# Editing a minibinder against a peptidoglycan binding-like domain protein

The target is a peptidoglycan binding-like domain-containing protein from Alphaproteobacteria.

Target sequence: MTRLTKPVGQAVQNQPGDARYVQFLLNEWRALRGMEALAVDGIVGPLTNAAIRAFQQAETGLVDGQVDRDGPSIKKLEALHIATIVAHVNPIDPYSIHSGLPPVLGTLTPERMADHYLDELRKAQG

Starting binder: QRLEFIEKFANIIAGKSDDEVVKAVAKEVNKRAEELEKKGDKKEKEIFIKRAKSLFIALKKFFQ

A model of the two together, with the target as the first chain:
């Protein structure tokens, strides 16, 4: 069961909740690469479409501008999210914490991480 | 490096079932816990265990 209800991207009817979720996940990936964050507003405009295509070019190799409900883009985005959380649990180097991870993840206590994660998911779906 | 781990681990778990992801995460947590035990830094180990517990709570909610 995927976290998306409908596809997100170019030439699809974008549901705002799904779009916010994809924008959130893209921002985690973009932070790892030093890229500026997208607005997490549920509006799929040129910036969000370009980010989807850039992600696909870099991470999946299938560049169609669409994050399908059960396709390789969403699977990789969610996998990167999980891997980022796992990496955050291991504070090997304060320098590494600042080099591509969102500051919010780096400052949360373990209990607050769970609450923050659920809140972000609800916002992305809402 | 953190980025190399994130990309490698994401490739391992991408498209896997929820159960397989939880098992893969548990394996990484156990591996790190063993490394910290050998290192002997009690404070670092305590912080890691607390964060790992919250990680599994968050994963469980994510997979619901």
């Amino acid at each position: 069961m995927t976290r998306l209800t409908k596809p997100v991207g170019q030439a699809v009817q974008n549901q705002p909740g799904d779009a916010r979720y994809v924008q959130f996940l893209l921002n985690e990936w973009r932070a790892l690469r030093g890229m500026e964050a997208l607005a997490v507003d549920g509006i799929v405009g040129p910036l969000t479409n370009a980010a989807i295509r850039a992600f696909q070019q870099a991470e999946t190799g299938l560049v169609d501008g669409q994050v399908d409900r059960d396709g390789p883009s969403i699977k990789k985005l969610e996998a990167l999210h999980i891997a980022t959380i796992v990496a955050h649990v291991n504070p090997i180097d304060p320098y590494s914490i600042h080099s591509g991870l969102p500051p919010v993840l780096g400052t949360l206590t373990p209990e607050r991480m769970a609450d923050h994660y659920l809140d972000e998911l609800r916002k992305a779906q809402g | 490096q953190r980025l190399e781990f994130i990309e490698k681990f994401a490739n391992i778990i991408a498209g896997k079932s929820d159960d397989e992801v939880v098992k893969a995460v548990a394996k990484e947590v156990n591996k790190r816990a063993e490394e910290l035990e050998k290192k002997g830094d009690k404070k670092e180990k305590e912080i890691f265990i607390k964060r790992a517990k919250s990680l599994f709570i968050a994963l469980k909610k994510f997979f619901q």

All structures and binding outcomes here are computed, not measured.

## Trial 1: I6V, N11K, L55I

I6V, N11K and L55I together give a predicted loss against the starting design. In the binder's first helix, Ile6 rests against the target's Leu32, Ala83, Thr84 and Ala87, while the shorter Val6 keeps only Leu32 and Ala83. Lys11 gives up Asn11's hydrogen bond to target Lys76 and puts one positive charge near another. In the third helix, Ile55 keeps Leu55's partners, so the first two edits are the likelier culprits. The start remains the working design.

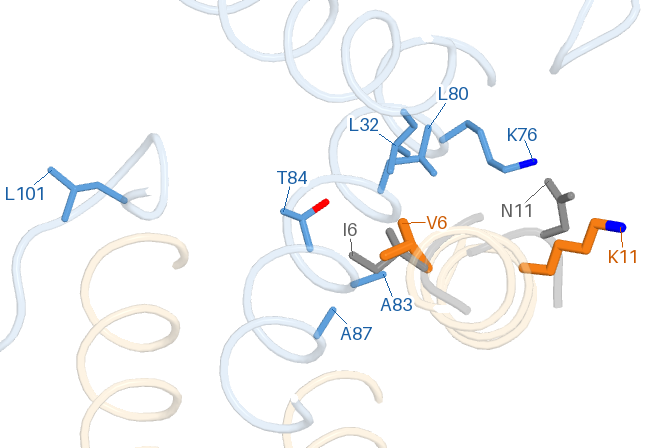
I6V and N11K with target residues including Leu32, Lys76 and Ala83; old side chains are gray, new ones orange and the target's residues blue. Each close-up shows one of several predicted models, with close polar atoms joined by dashes; the text counts only contacts that most of the models share.

## Trial 2: R2Y, I13E, V21F

With R2Y, I13E and V21F, the binder is predicted to bind much worse. Originally, Arg2 lies against target Ala87, Ile13 against target Ala79 and Ile82, and Val21 against that same Ile82. The variant has no reliable placement, so its contacts are unknown. Plausibly, the charge of Glu13 or the bulk of Phe21 disrupts this hydrophobic patch.

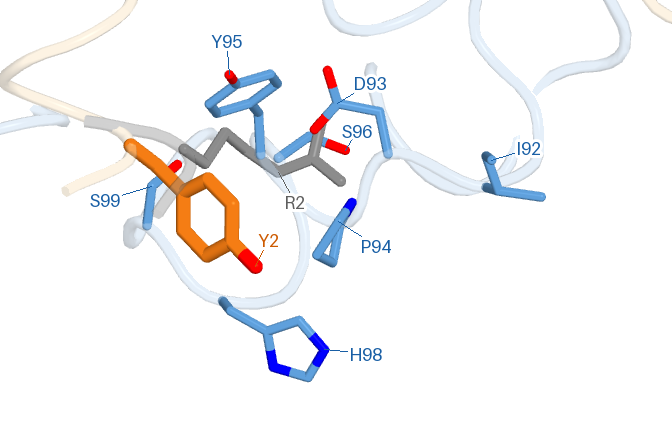
R2Y, with target residues including Ile92, Asp93 and Tyr95.

## Trial 3: G15D, F63K

G15D and F63K bring a large predicted loss, and the complex cannot be modelled with confidence. Binder Gly15 sits in a loop, just grazing target Lys75, and Phe63 covers target Ile82 from the third helix. Aspartate may restrict a turn that needs glycine's flexibility, or lysine may be too polar beside Ile82.

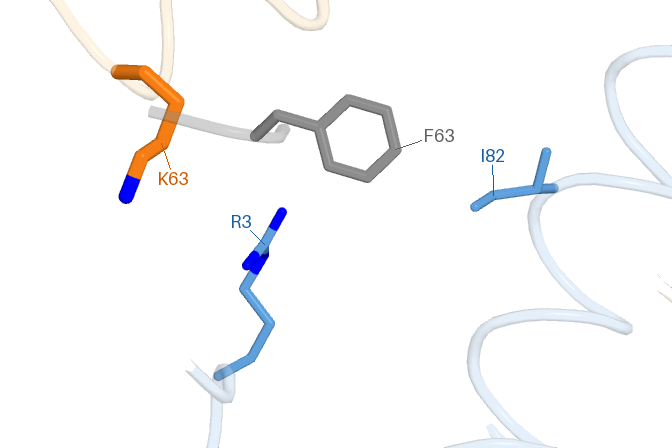
F63K overlaid on the earlier pose, with target Arg3 and Ile82.

## Trial 4: R2N, I6F

The pair R2N and I6F is predicted to bind far worse. Both replaced residues contact target Ala87, and no dependable arrangement emerges without them. An aromatic ring may fit poorly where Ile6 nestles against target Leu32 and Ala83, though Asn2 could also contribute.

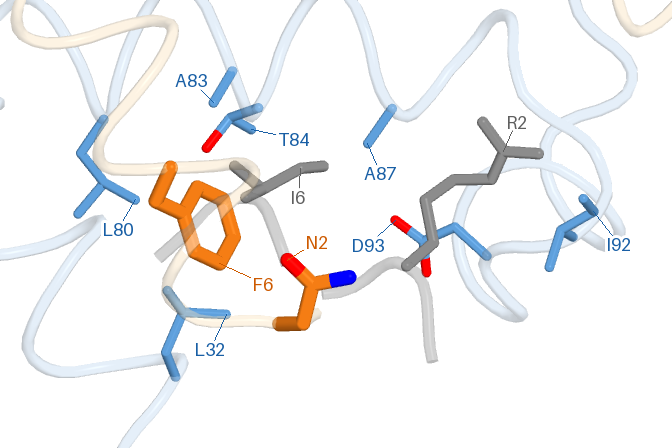
I6F and R2N, with target Leu32, Ala83, Thr84 and Ala87 among the residues drawn.

## Trial 5: I6L, E44N

A large predicted loss follows from I6L and E44N, leaving the binder's position uncertain. Glu44, in the third helix, has no consistent target contact, so suspicion falls on Leu6. Leucine matches isoleucine in size but branches farther from the backbone. Taken with the valine and phenylalanine variants, this suggests that the site needs isoleucine's particular shape, although none of them changes position 6 alone.

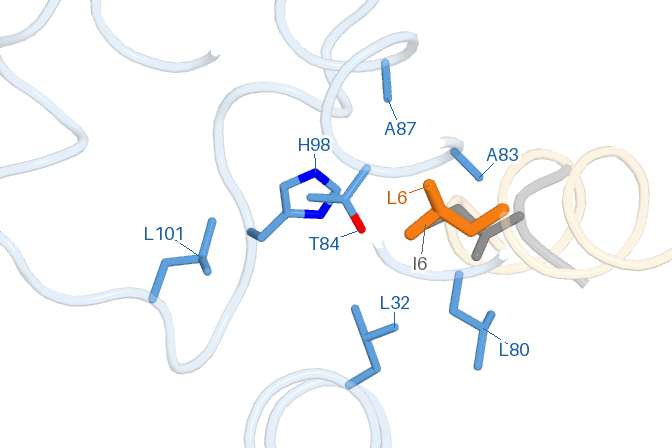
I6L, with target residues including Leu32, Leu80, Ala83 and Thr84.

## Trial 6: L55A, A58K, F63L

L55A, A58K and F63L yield a predicted gain and become part of the working design. All are in the third helix. Leu55 lies against target Ile85, Val86 and Val89, whereas Ala55 only brushes Ile85 and Val89. Lys58 reaches Ile85, which Ala58 does not; lysine's long carbon chain can cover a hydrophobic neighbour while its charge stays in water. Leu63 trades Phe63's contact with target Ile82 for a backbone hydrogen bond to target Arg3.

The binder also resettles, forming salt bridges from its Glu7 to target Lys76 and its Asp18 to target Arg3, while its Arg51 meets target Pro91. Smaller side chains may permit this seating, but no single edit can take the credit.

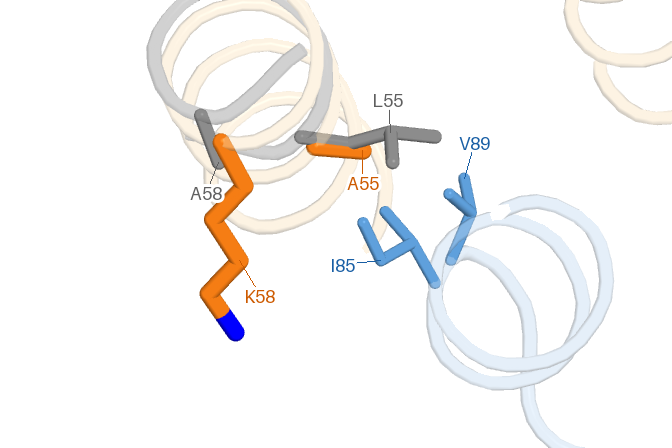
L55A and A58K beside target Ile85 and Val89, with the old binder overlaid on the new pose.

## Trial 7: Q1S, F48V

Predicted binding is about unchanged by Q1S and F48V, and the working design stays as it is. Neither residue at the binder's N-terminus engages the target. In the third helix, Val48 keeps Phe48's contact with target Val89 and adds Pro91 as the binder shifts. A smaller hydrophobic side chain seems sufficient here.

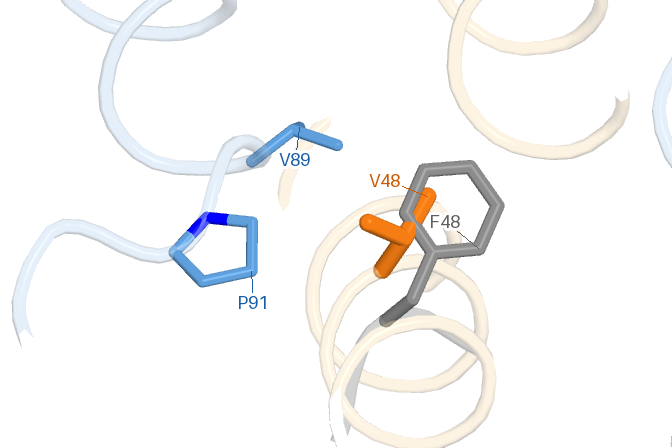
F48V with target Val89 and Pro91.

## Trial 8: K53R, K60V

K53R and K60V make no clear predicted difference and are not kept. Both sit in the third helix, near the target's C-terminal helix. Lys53 contacts target Tyr117 and hydrogen-bonds to it through the backbone, while Arg53 lies against Met113 instead. Val60 retains Lys60's contact with target Leu121 and adds Tyr117. Binder Asp18 loses its salt bridge, so the exchanges may simply cancel.

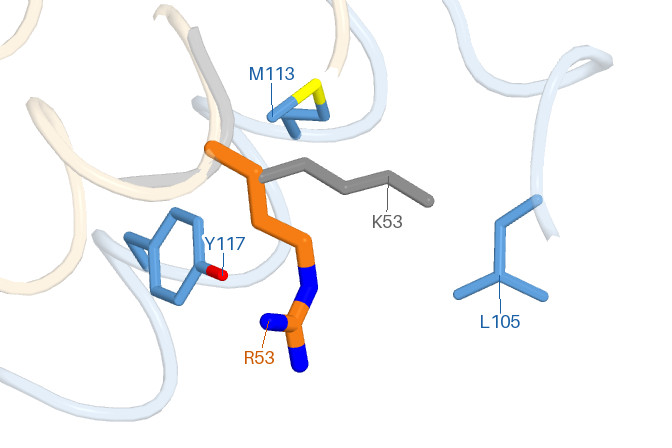
K53R with target Leu105, Met113 and Tyr117.

## Trial 9: K45D, K58R

Combining K45D with K58R leaves the prediction roughly level, so neither carries forward. Asp45 loses the contacts that Lys45 makes from the third helix with target Gly100 and Leu101, which suggests they matter little. Arg58 rests on target Ile85 as Lys58 does, consistent with either long side chain covering that residue.

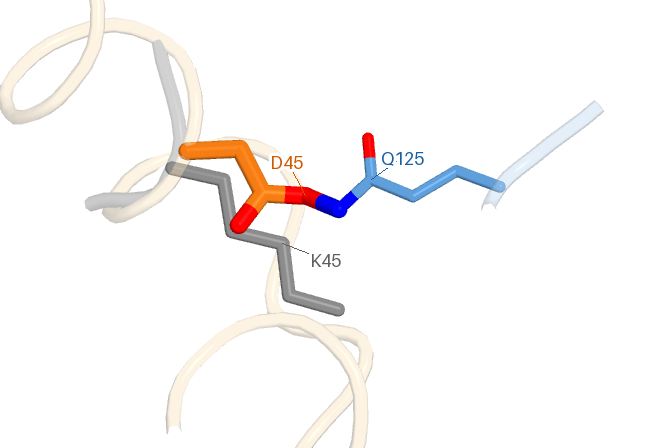
K45D, with target Gln125.

## Trial 10: E7M, I12K, K60E

For E7M, I12K and K60E, the predicted loss is large, with no trustworthy binding mode. Methionine cannot make Glu7's salt bridge to target Lys76. Lys12 adds a charge at a first-helix position with no regular target contact, so it might disturb the binder's own fold. Glu60 reverses the charge of a residue lying on target Leu121, near the acidic Glu120. These possibilities cannot be separated.

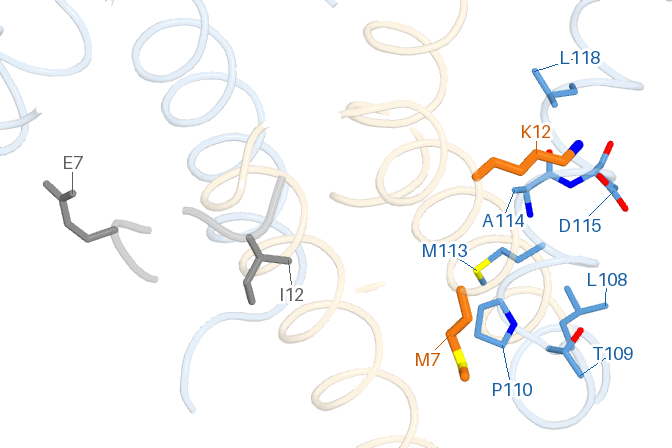
E7M and I12K overlaid on the earlier pose, with target residues including Leu108, Pro110 and Met113.

## Trial 11: D19E, D41K, S54Y

The variant carrying D19E, D41K and S54Y is predicted to bind worse. Position 19, in the second helix, stays off the target, and Lys41 loses a faint loop contact with target Ile97. Tyr54 skims target Thr107, Leu108 and Tyr117, none of which Ser54 engages. The binder shifts and its Glu7 loses the salt bridge to target Lys76, but the contacts do not clearly explain the result.

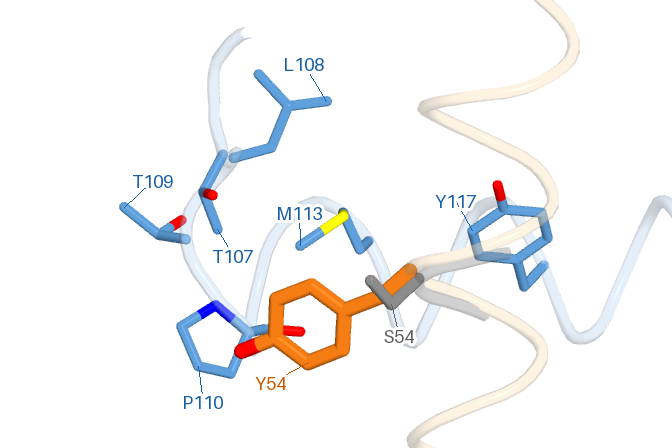
S54Y with target residues including Thr107, Leu108 and Tyr117.

## Trial 12: R51D, A52F, F62E

R51D, A52F and F62E produce a large predicted loss. Binder Phe62 normally lies against target Tyr21, Glu78, His81 and Ile82, with a backbone hydrogen bond to Arg3. Glu62 keeps none of this, and its charge is a poor match for Glu78. Asp51 likewise loses Arg51's contacts with target Val89 and Pro91. Phe52 meets Val89 more fully than Ala52, but the salt bridges from binder Glu7 and Asp18 disappear. Short acidic side chains probably cannot replace these third-helix anchors.

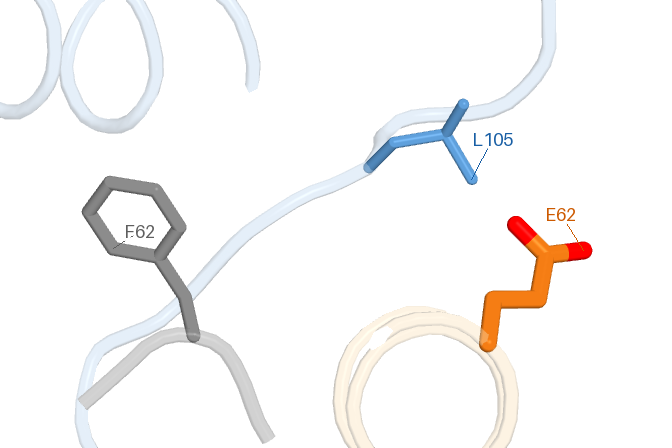
F62E, with target Leu105.

## Trial 13: G15K, F48Y, L63F

After G15K, F48Y and L63F, the binder is predicted to bind much worse, and its placement is unresolved. Lys15 brings positive charge near target Lys75, Tyr48 adds a hydroxyl near target Val89, and Phe63 restores a ring in place of the leucine that bonds through its backbone to target Arg3. Since both an acid and a base at position 15 accompany large predicted losses, the loop may need glycine itself.

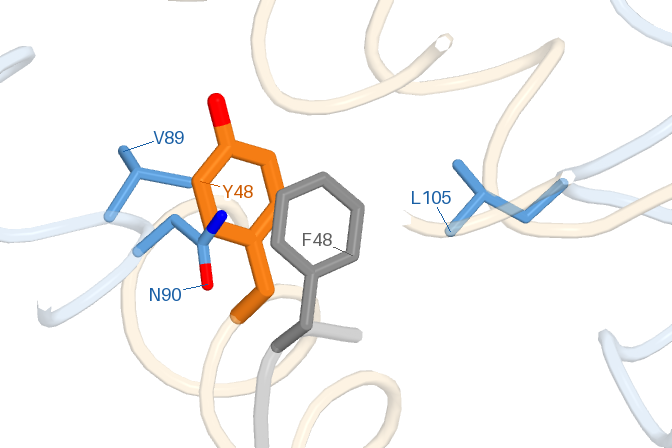
F48Y overlaid on the earlier pose, with target Val89, Asn90 and Leu105.

## Trial 14: E7Y, D18E, A52L

E7Y, D18E and A52L amount to no real predicted change, and the working design stands. Glu7 pairs with target Lys76 but sits near the like-charged Glu59. Tyr7 instead hydrogen-bonds to Glu59 and lies against it and Leu80. Leu52 makes fuller contact with target Val89 than alanine does. Offsetting this, perhaps, Glu18 loses Asp18's salt bridge to target Arg3, and binder Leu63 loses its hydrogen bond there.

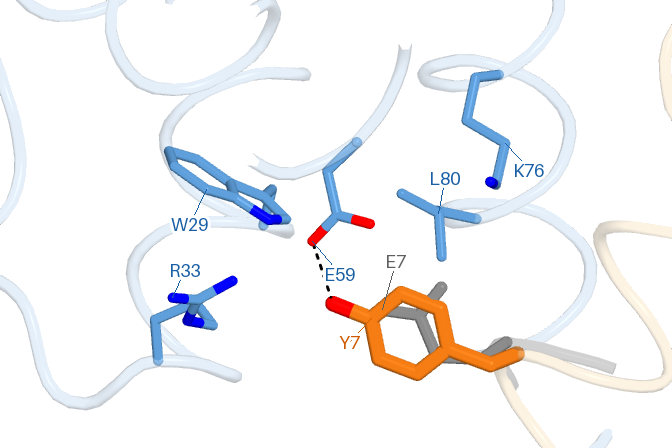
E7Y with target Trp29, Arg33, Glu59, Lys76 and Leu80.

## Trial 15: E7Y, Q64R

Paired with Q64R, E7Y is again predicted to bind about as well as the working design and is not adopted. The binder's last residue only grazes target Arg3 either way, making this a cleaner test of tyrosine. Tyr7 hydrogen-bonds to target Trp29 and Glu59 and contacts Leu80, which appears to be an even trade for the salt bridge.

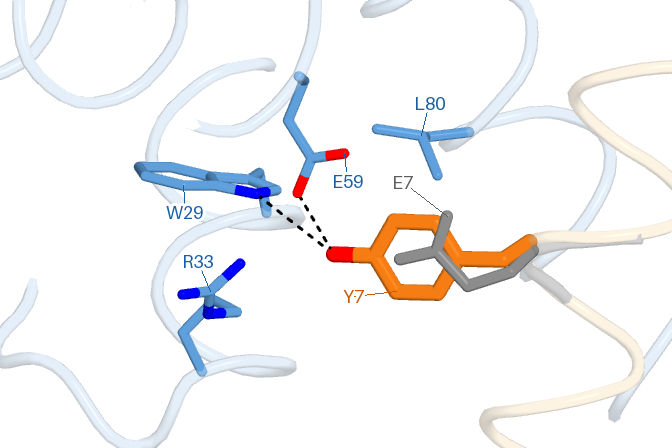
E7Y with target Trp29, Arg33, Glu59 and Leu80.

## Trial 16: L3V, A10Y, N30F

The predicted loss from L3V, A10Y and N30F is large. Val3 still meets target Leu32, while Phe30, in the second helix, loses Asn30's contact with target Pro110. Tyr10 keeps Ala10's partners, target Ala79 and Leu80, adds Lys76 and hydrogen-bonds to Glu59. Yet the binder moves, and its Glu7 and Asn11 both lose their bonds to target Lys76. The ring may wedge the helices apart where alanine lets them sit close.

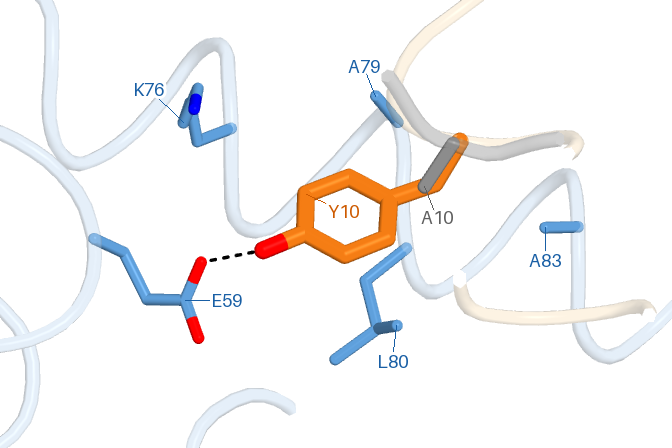
A10Y with target Glu59, Lys76, Ala79, Leu80 and Ala83.

## Trial 17: R2Q, L3S, V29I

R2Q, L3S and V29I are predicted to bind better, and all join the working design. Arg2 by now only skims target Ala87 and His88, whereas Gln2 rests on Ala87 and hydrogen-bonds to its backbone. Ser3 makes less contact with target Leu32 than Leu3 does. In the second helix, the longer Ile29 settles against target Val89, which Val29 scarcely reaches.

As the binder shifts, its Arg32 gains a hydrogen bond to the backbone of Val89, while its Glu7 parts from target Lys76 and its Arg51 from target Pro91. A closer fit around the end of the target helix may outweigh those losses.

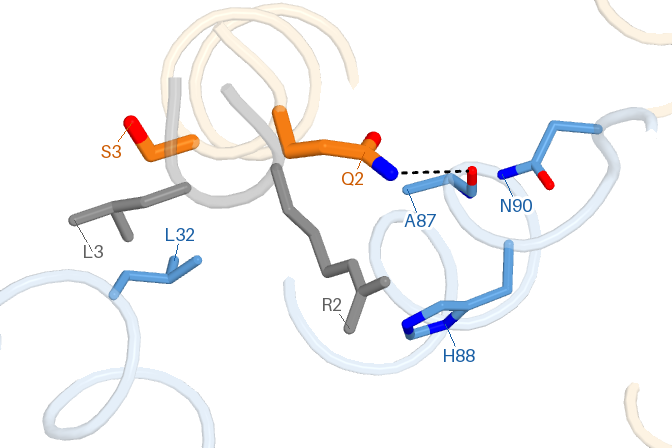
R2Q and L3S with target Leu32, Ala87, His88 and Asn90.

## Trial 18: A14V, R51K

A14V and R51K give a predicted gain and are carried forward. In the loop after the first helix, Val14 makes proper contact with target Lys75, Lys76 and Ala79, which Ala14 only brushes. Lys51 keeps Arg51's contact with target Val89 and its hydrogen bond to Asn90, but its backbone partner changes from Asn90 to Ile92. Binder Ile47 and Phe48 also pick up target Asp93 and Asn90, respectively. Both the filled gap and the closer loop contact could contribute.

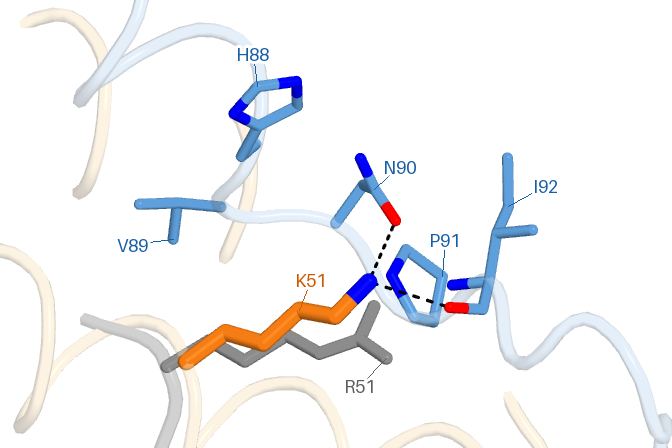
R51K with the target segment from His88 to Ile92.

## The resulting design

The best design overall carries R2Q, L3S, A14V, V29I, R51K, L55A, A58K and F63L. It is predicted to bind far better than the start, with a confidently modelled interface.

Final binder: QQSEFIEKFANIIVGKSDDEVVKAVAKEINKRAEELEKKGDKKEKEIFIKKAKSAFIKLKKFLQ

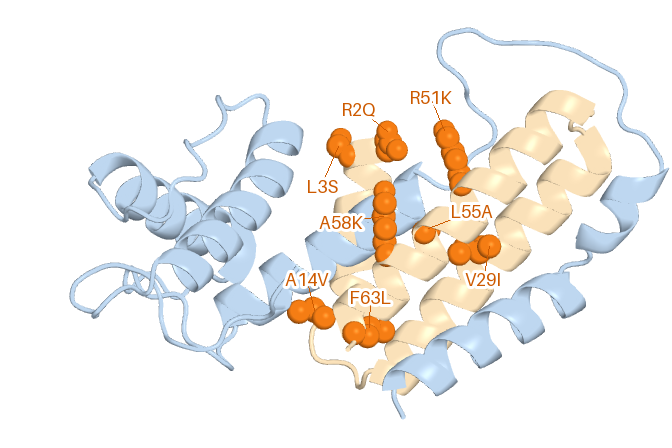
The whole final complex, with the target pale blue, the binder pale orange and side chains that differ from the start as orange spheres.

## What this target wants from a binder

The predictions favor close hydrophobic packing along the target helix from Lys75 to His88. The binder supplies Ile6 against Leu32, Ala83, Thr84 and Ala87, a small Ala10 against Ala79 and Leu80, and Ile13 and Val21 around Ile82. Binder Phe5 and Phe9 add aromatic cover, Val14 extends the patch, and Phe62 fits against target Tyr21, Glu78, His81 and Ile82. With a small residue at binder position 55, either lysine or arginine at 58 covers target Ile85.

At the edges, the models favor long polar side chains that can reach the target's backbone: binder Gln2, Arg32 and Lys51 all hydrogen-bond to the stretch from Val86 to Ile92. Binder Asn11 bonds to target Lys76, and Lys60 pairs with target Glu120. There is some latitude for tyrosine at binder position 7 and valine at 48.

The predictions argue against replacing binder Ile6 or Gly15, adding bulk at 10, or putting acids at 13, 51 or 62. Each warning comes from edits made in combination, so the blame on any one position is an inference.